The target is a bacterial plasmid stabilization protein, or possibly one domain of it. Its binding site combines an N-terminal strand and loop with neighbouring helices, where hydrophobic side chains lie among charged ones.

Target sequence: MFQLIFTESYFKKEKTFLKKHNELTDKYKNILKLLELNPNHPSLKLHKLQGKFQDKYAISLTYSYRILLSFAVVENEILLIDIGNHEDVY

The starting binder is an antibody Fv: VH: EVQLVESGGGLVQPGGSLRLSCAASGFTLSLFWMDWVRQAPGKGLEWVADVIHDGSNIIYNQRFKGRFTLSVDRSKNTLYLQMNSLRAEDTAVYYCARRIYWFGPFRYWGQGTLVTVSS VL: DIQMTQSPSSLSASVGDRVTITCKASQDINDYLAWYQQKPGKAPKLLIYSASILDTGVPSRFSGSGSGTDFTLTISSLQPEDFATYYCQQTDSNPWTFGQGTKVEIK

Numbering runs sequentially along each chain. All structures and binding effects here come from modelling, and none is an experimental result.

At the start, heavy-chain CDR-H1 and CDR-H2 cover the target's I5 through F11. CDR-H3 lies against the target's L4, K29, L32, K33 and E36, and the light chain joins it along that helix. Each trial builds on the current lead, initially this Fv, and is compared with it.

Trial 1 is heavy-chain N57Y, and computed binding goes down sharply. The asparagine in CDR-H2 rests against the target's F11, whereas the tyrosine variant cannot be placed reliably. Pairing aromatics sounds attractive, but a broad, rigid ring may not fit here.

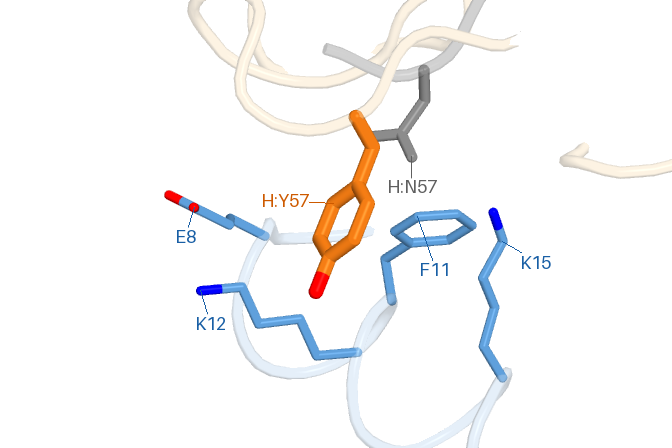
Heavy-chain N57Y near the target's E8, F11, K12 and K15, with the old side chain gray, the new one orange and target residues blue. In every panel, a dashed line is a polar contact in that particular model; the discussion ignores those that don't recur across predictions.

Trial 2 combines heavy-chain F103V with light-chain Y32W and is far inferior by the score. F103 in CDR-H3 covers the target's K29 and L32, while Y32 in CDR-L1 lies on K29 and hydrogen-bonds to D26. Valine has less reach, and tryptophan trades the hydroxyl for bulk. Either could explain why no convincing complex emerges.

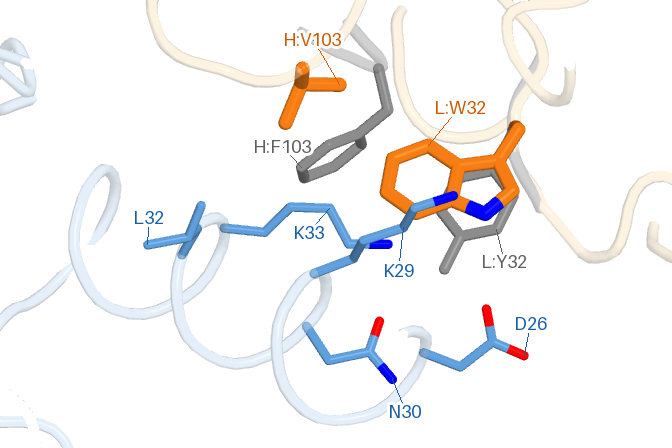
Light-chain Y32W and heavy-chain F103V overlaid on the earlier pose, near the target's D26, K29, L32 and K33.

Trial 3 brings heavy-chain N57R and I100D together with light-chain S50W, and computed binding goes up. In CDR-L2, the serine only grazes the target's K33, but tryptophan packs against it, and light-chain Y32 gains contact with K33 too. Aromatic faces suit a lysine's long hydrocarbon stem, so this is a plausible source of the gain, though it is not isolated. Heavy-chain R57 makes less contact with the target's F11 than asparagine did, and position 100 stays peripheral, now brushing Q3 and F6 instead of F6 and E36. All three replacements enter the current lead.

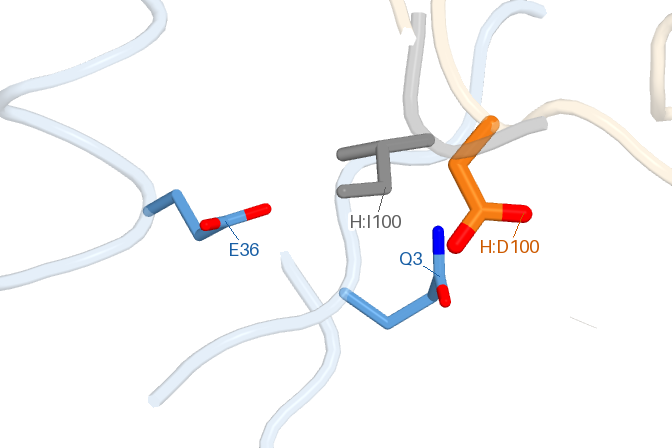
Heavy-chain I100D beside the target's Q3 and E36.

Trial 4, heavy-chain L31K with R98S, gives a large drop in computed binding. L31 in CDR-H1 only skims the target's I5 and F6, while R98 in CDR-H3 hydrogen-bonds to Q3. The variant has no dependable pose. Serine is probably too short to keep that bond, and lysine brings charge to a hydrophobic patch.

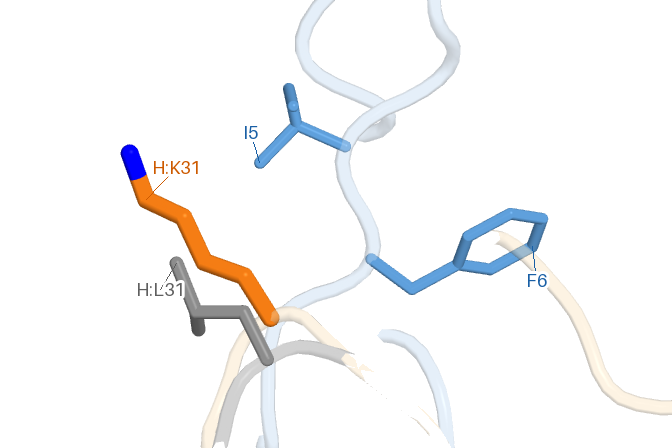
Heavy-chain L31K beside the target's I5 and F6.

With heavy-chain D100I and Y101S plus light-chain Y32D, trial 5 is much inferior by the score. Position 100 merely regains its original residue, but the other replacements remove rings. Heavy-chain Y101 spans the target's L4, F6, L32 and E36, hydrogen-bonding to the glutamate, and light-chain Y32 covers K29 and K33. Small polar residues are unlikely to supply that packing, and the binding position becomes uncertain.

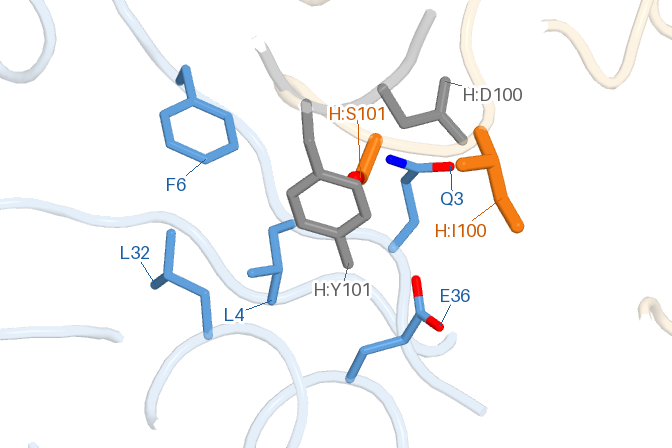
Heavy-chain Y101S and D100I overlaid on the earlier pose, near the target's Q3, L4, F6, L32 and E36.

Trial 6 pairs heavy-chain S56D with light-chain Y32R, and computed binding falls a long way. S56 in CDR-H2 hydrogen-bonds to the target's E8 and contacts F11, while Y32 lies against K29 and K33. No reliable pose is found. Both replacements risk repulsion, putting an acid near a glutamate and an arginine near lysines.

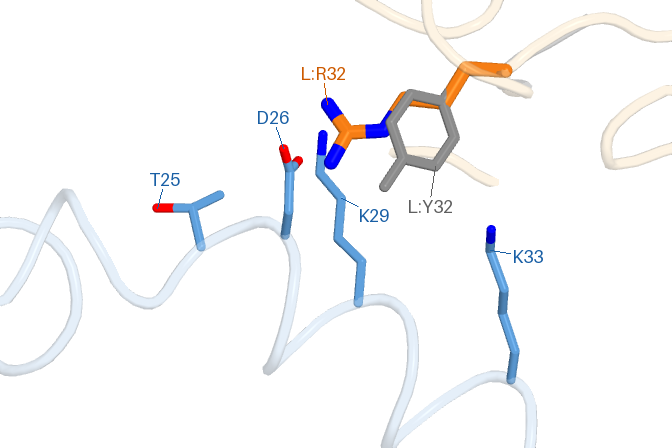
Light-chain Y32R overlaid on the earlier pose, near the target's D26, K29 and K33.

Heavy-chain F32E, alone in trial 7, is far inferior by the score. This CDR-H1 phenylalanine sits against the target's Q3 and I5, and with glutamate the complex is poorly defined. The strand seems to prefer a nonpolar partner to a charge that would have to shed water.

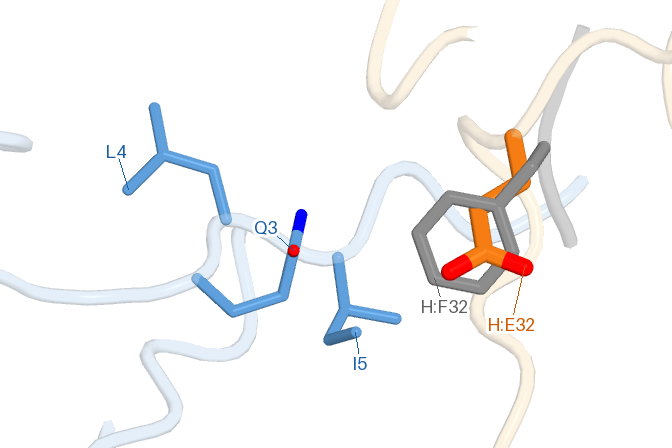
Heavy-chain F32E overlaid on the earlier pose, near the target's Q3, L4 and I5.

In trial 8, heavy-chain H53Y, R98Q and Y101L send computed binding steeply down. H53 in CDR-H2 hydrogen-bonds to the target's backbone at F6 and E8 and packs against E8 and F11. Tyrosine would be unlikely to copy that geometry, glutamine shortens the reach toward Q3, and leucine cannot hydrogen-bond to E36. With no trustworthy pose, their effects cannot be separated.

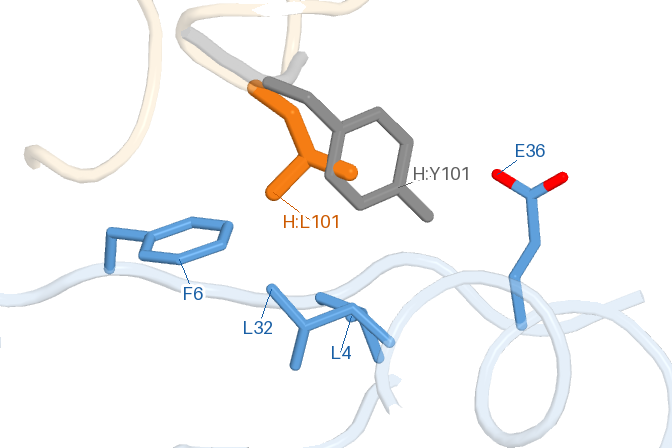
Heavy-chain Y101L overlaid on the earlier pose, near the target's L4, F6, L32 and E36.

Trial 9 makes heavy-chain W33L and light-chain W50E, and the result is much inferior by the score. The tryptophans lie against the target's F11 and K33, respectively. Glutamate could in principle pair with K33, but the target's E36 is also nearby, and both replacements give up broad packing surfaces. The variant does not settle into a clear pose.

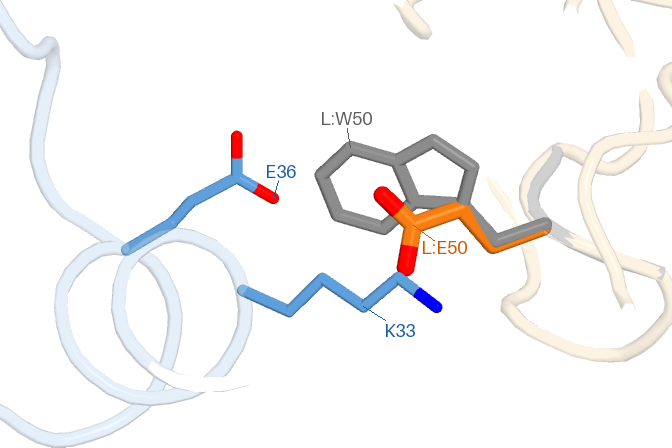
Light-chain W50E overlaid on the earlier pose, near the target's K33 and E36.

Trial 10 is heavy-chain I52V, and computed binding rises. Both residues pack against the target's F11 from CDR-H2, and a hydrogen bond from heavy-chain W102 to the target's E14 disappears. These contacts do not explain the gain, although one carbon fewer might let the loop sit more comfortably. V52 joins the current lead.

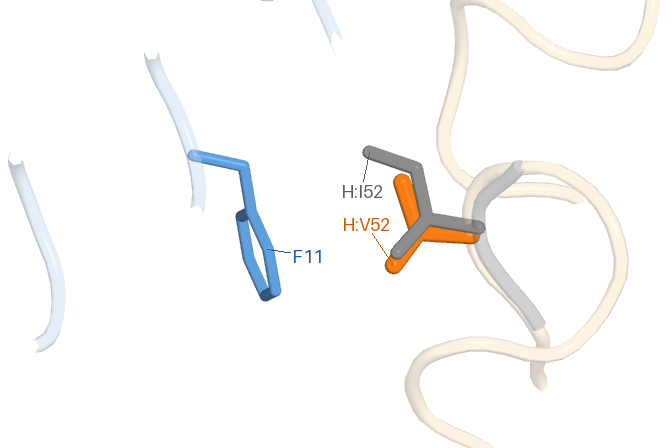
Heavy-chain I52V beside the target's F11.

Trial 11 couples heavy-chain D100H with light-chain W50F and proves far inferior by the score. Unlike the peripheral aspartate, histidine packs against the target's E36 and hydrogen-bonds to it, and heavy-chain W102 recovers its bond to E14. However, phenylalanine keeps the K33 contact without the E36 contact that tryptophan has in the current lead. Heavy-chain W33, W102 and F103 also lose packing against the target's F6, Y28 and K33, respectively. The added hydrogen bonds apparently do not make up for a looser fit.

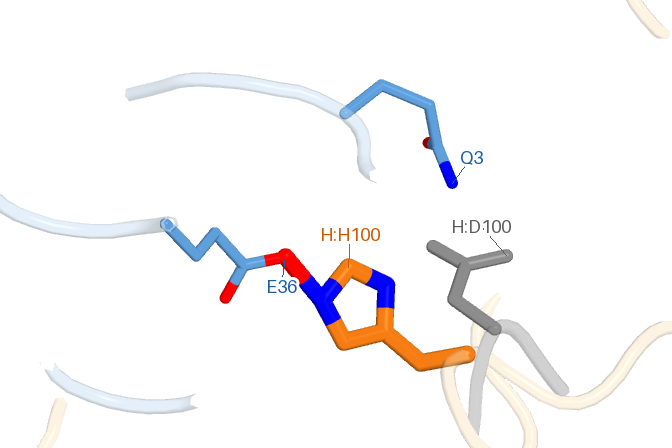
Heavy-chain D100H beside the target's Q3 and E36.

For trial 12, heavy-chain L31T with light-chain D31N, computed binding goes down heavily. The leucine has only glancing contact with the target's I5 and F6, but the aspartate in CDR-L1 forms a salt bridge with K33. The variant's placement is unresolved. Losing that charge pair is a reasonable suspect, though the threonine may also contribute.

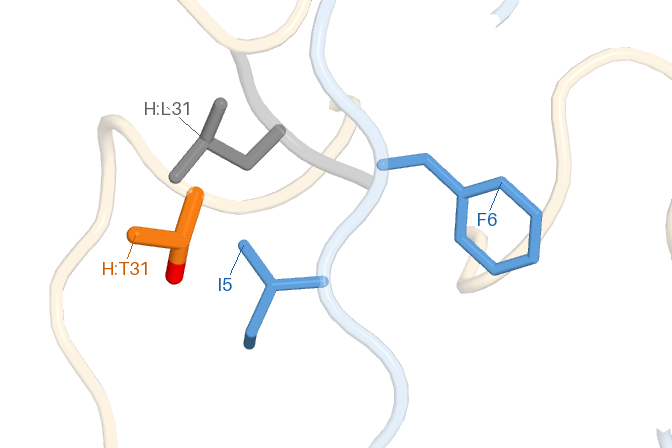
Heavy-chain L31T beside the target's I5 and F6.

Trial 13 introduces heavy-chain F32H, H53N and D100T, and is greatly inferior by the score. The Fv adopts a different pose. Position 32 exchanges packing on the target's Q3 for a hydrogen bond to E77, outside the original site, while T100 only brushes Q3, L4 and F6. N53 makes no lasting contact, where histidine bonded to the backbone and packed on T7, E8 and F11. Losing that anchor may help explain the shift.

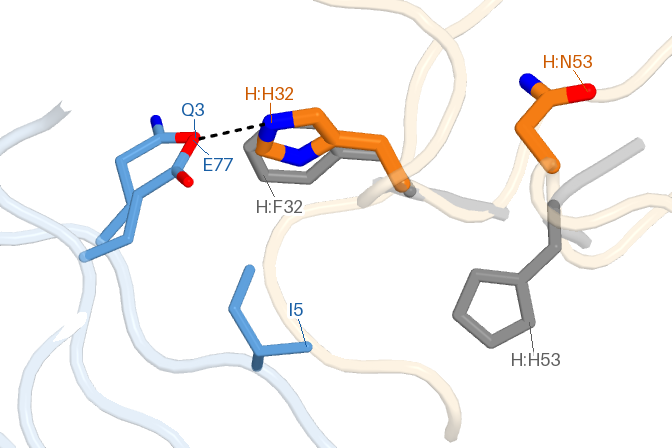
Heavy-chain F32H and H53N near the target's Q3, I5 and E77, with the old binder overlaid on the new pose.

Heavy-chain W33F and F103W make up trial 14, and computed binding drops markedly. In the current lead, W33 covers the target's F6 and F11, and F103 fits against K29, L32 and K33. Both positions stay aromatic, yet no credible pose results. Ring size and shape probably matter at one or both.

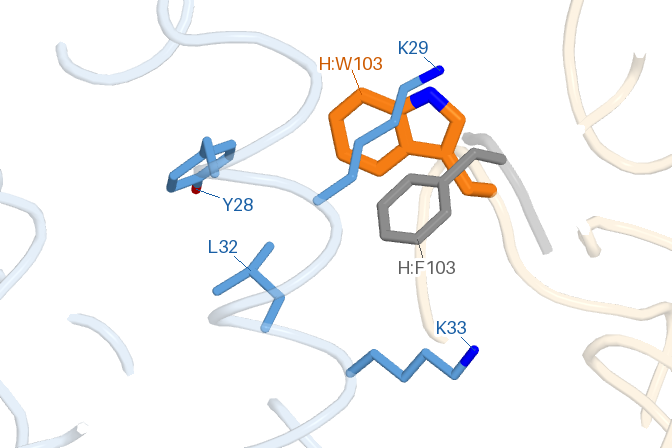
Heavy-chain F103W beside the target's Y28, K29, L32 and K33.

Trial 15 combines heavy-chain H53K and R98S with light-chain W50H, and is far inferior by the score. The outgoing residues supply the backbone bonds at the target's F6 and E8, the bond to Q3, and packing on K33 and E36, respectively. The variant cannot be positioned with confidence. Lysine might attract E8, but it lacks histidine's compact shape, and the other replacements reduce reach.

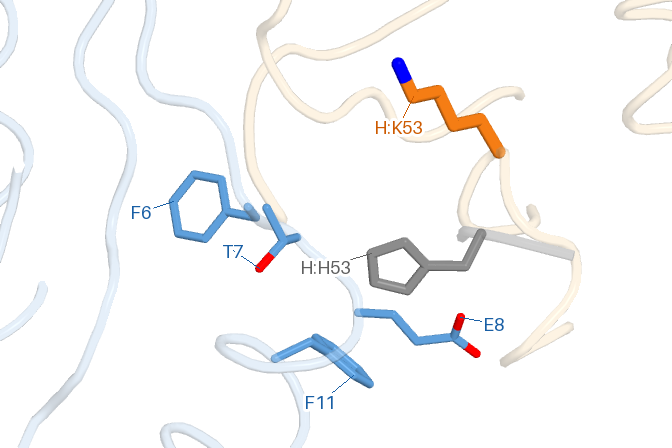
Heavy-chain H53K overlaid on the earlier pose, near the target's F6, T7, E8 and F11.

In trial 16, heavy-chain S56V and light-chain D55Q raise computed binding. The serine by now only grazes the target's E8 and F11, whereas valine packs against both, plausibly suiting the ring and the glutamate's hydrocarbon stem. Light-chain position 55 in CDR-L2 has no persistent target contact before or after, though removing its charge could help indirectly. Both replacements pass into the current lead.

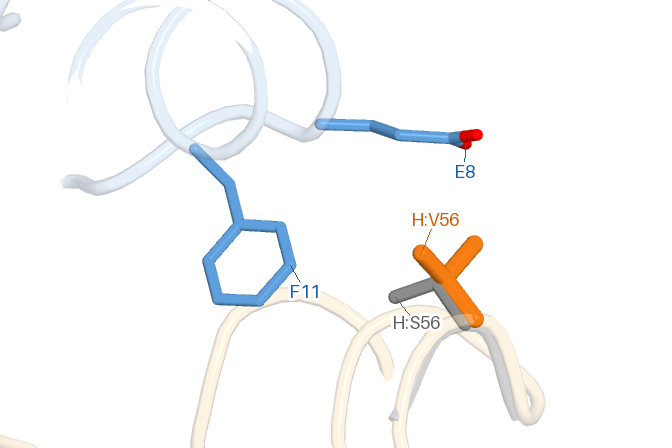
Heavy-chain S56V beside the target's E8 and F11.

Trial 17 is heavy-chain W102Y, and computed binding goes down by a wide margin. This CDR-H3 tryptophan contacts the target's L18 and K29, and with tyrosine no well-defined complex forms. A single ring may be too small to span that space.

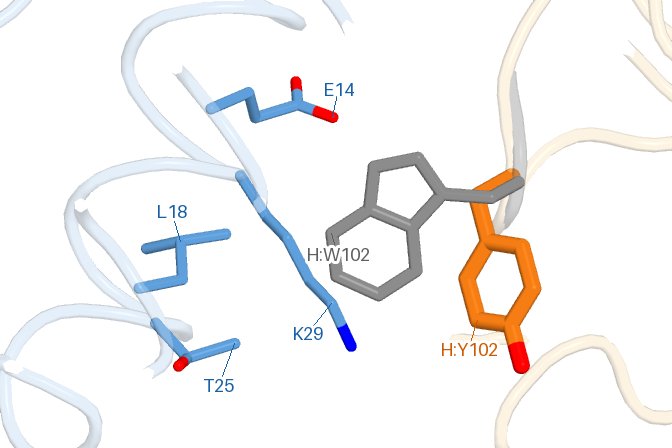
Heavy-chain W102Y overlaid on the earlier pose, near the target's E14, L18, T25 and K29.

The best design overall comes from trial 16. It carries heavy-chain I52V, S56V, N57R and I100D with light-chain S50W and D55Q, has a confidently predicted interface, and is far superior to the start by the score.

Final sequence: VH: EVQLVESGGGLVQPGGSLRLSCAASGFTLSLFWMDWVRQAPGKGLEWVADVVHDGVRIIYNQRFKGRFTLSVDRSKNTLYLQMNSLRAEDTAVYYCARRDYWFGPFRYWGQGTLVTVSS VL: DIQMTQSPSSLSASVGDRVTITCKASQDINDYLAWYQQKPGKAPKLLIYWASILQTGVPSRFSGSGSGTDFTLTISSLQPEDFATYYCQQTDSNPWTFGQGTKVEIK

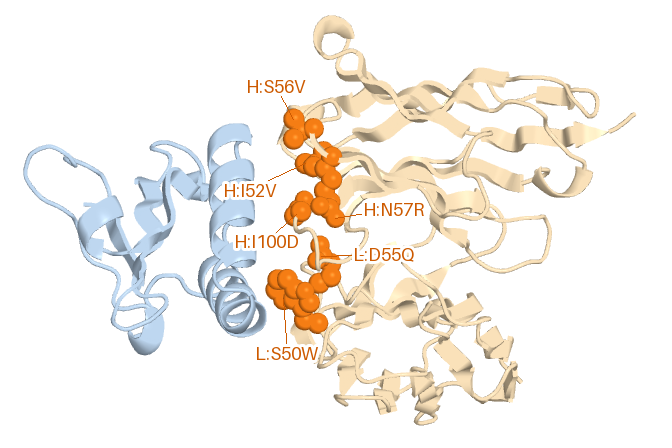
The final complex, with the target pale blue, the binder pale orange and side chains that differ from the start as orange spheres.

Around the target's F6 to F11, the predictions favor heavy-chain W33, compact hydrophobic residues at 52 and 56, and H53 to hydrogen-bond with the backbone. Heavy-chain R57 is tolerated against F11, despite sitting near the like-charged K15. At the target's Q3, they favor heavy-chain F32 for packing and R98 for a hydrogen bond.

Across the target's L18, K29, L32, K33 and E36, they favor closely fitted aromatics: heavy-chain Y101, W102 and F103, and light-chain Y32 and W50. Complementary charges accompany these rings, with light-chain D31 pairing with K33 and heavy-chain R107 with E36.

The clearest things to avoid, each tested alone, are tyrosine at heavy-chain 57 or 102 and glutamate at heavy-chain 32. The combined replacements also caution against like charges near E8 or the lysines, resizing the contact aromatics, and giving up packing for extra hydrogen bonds.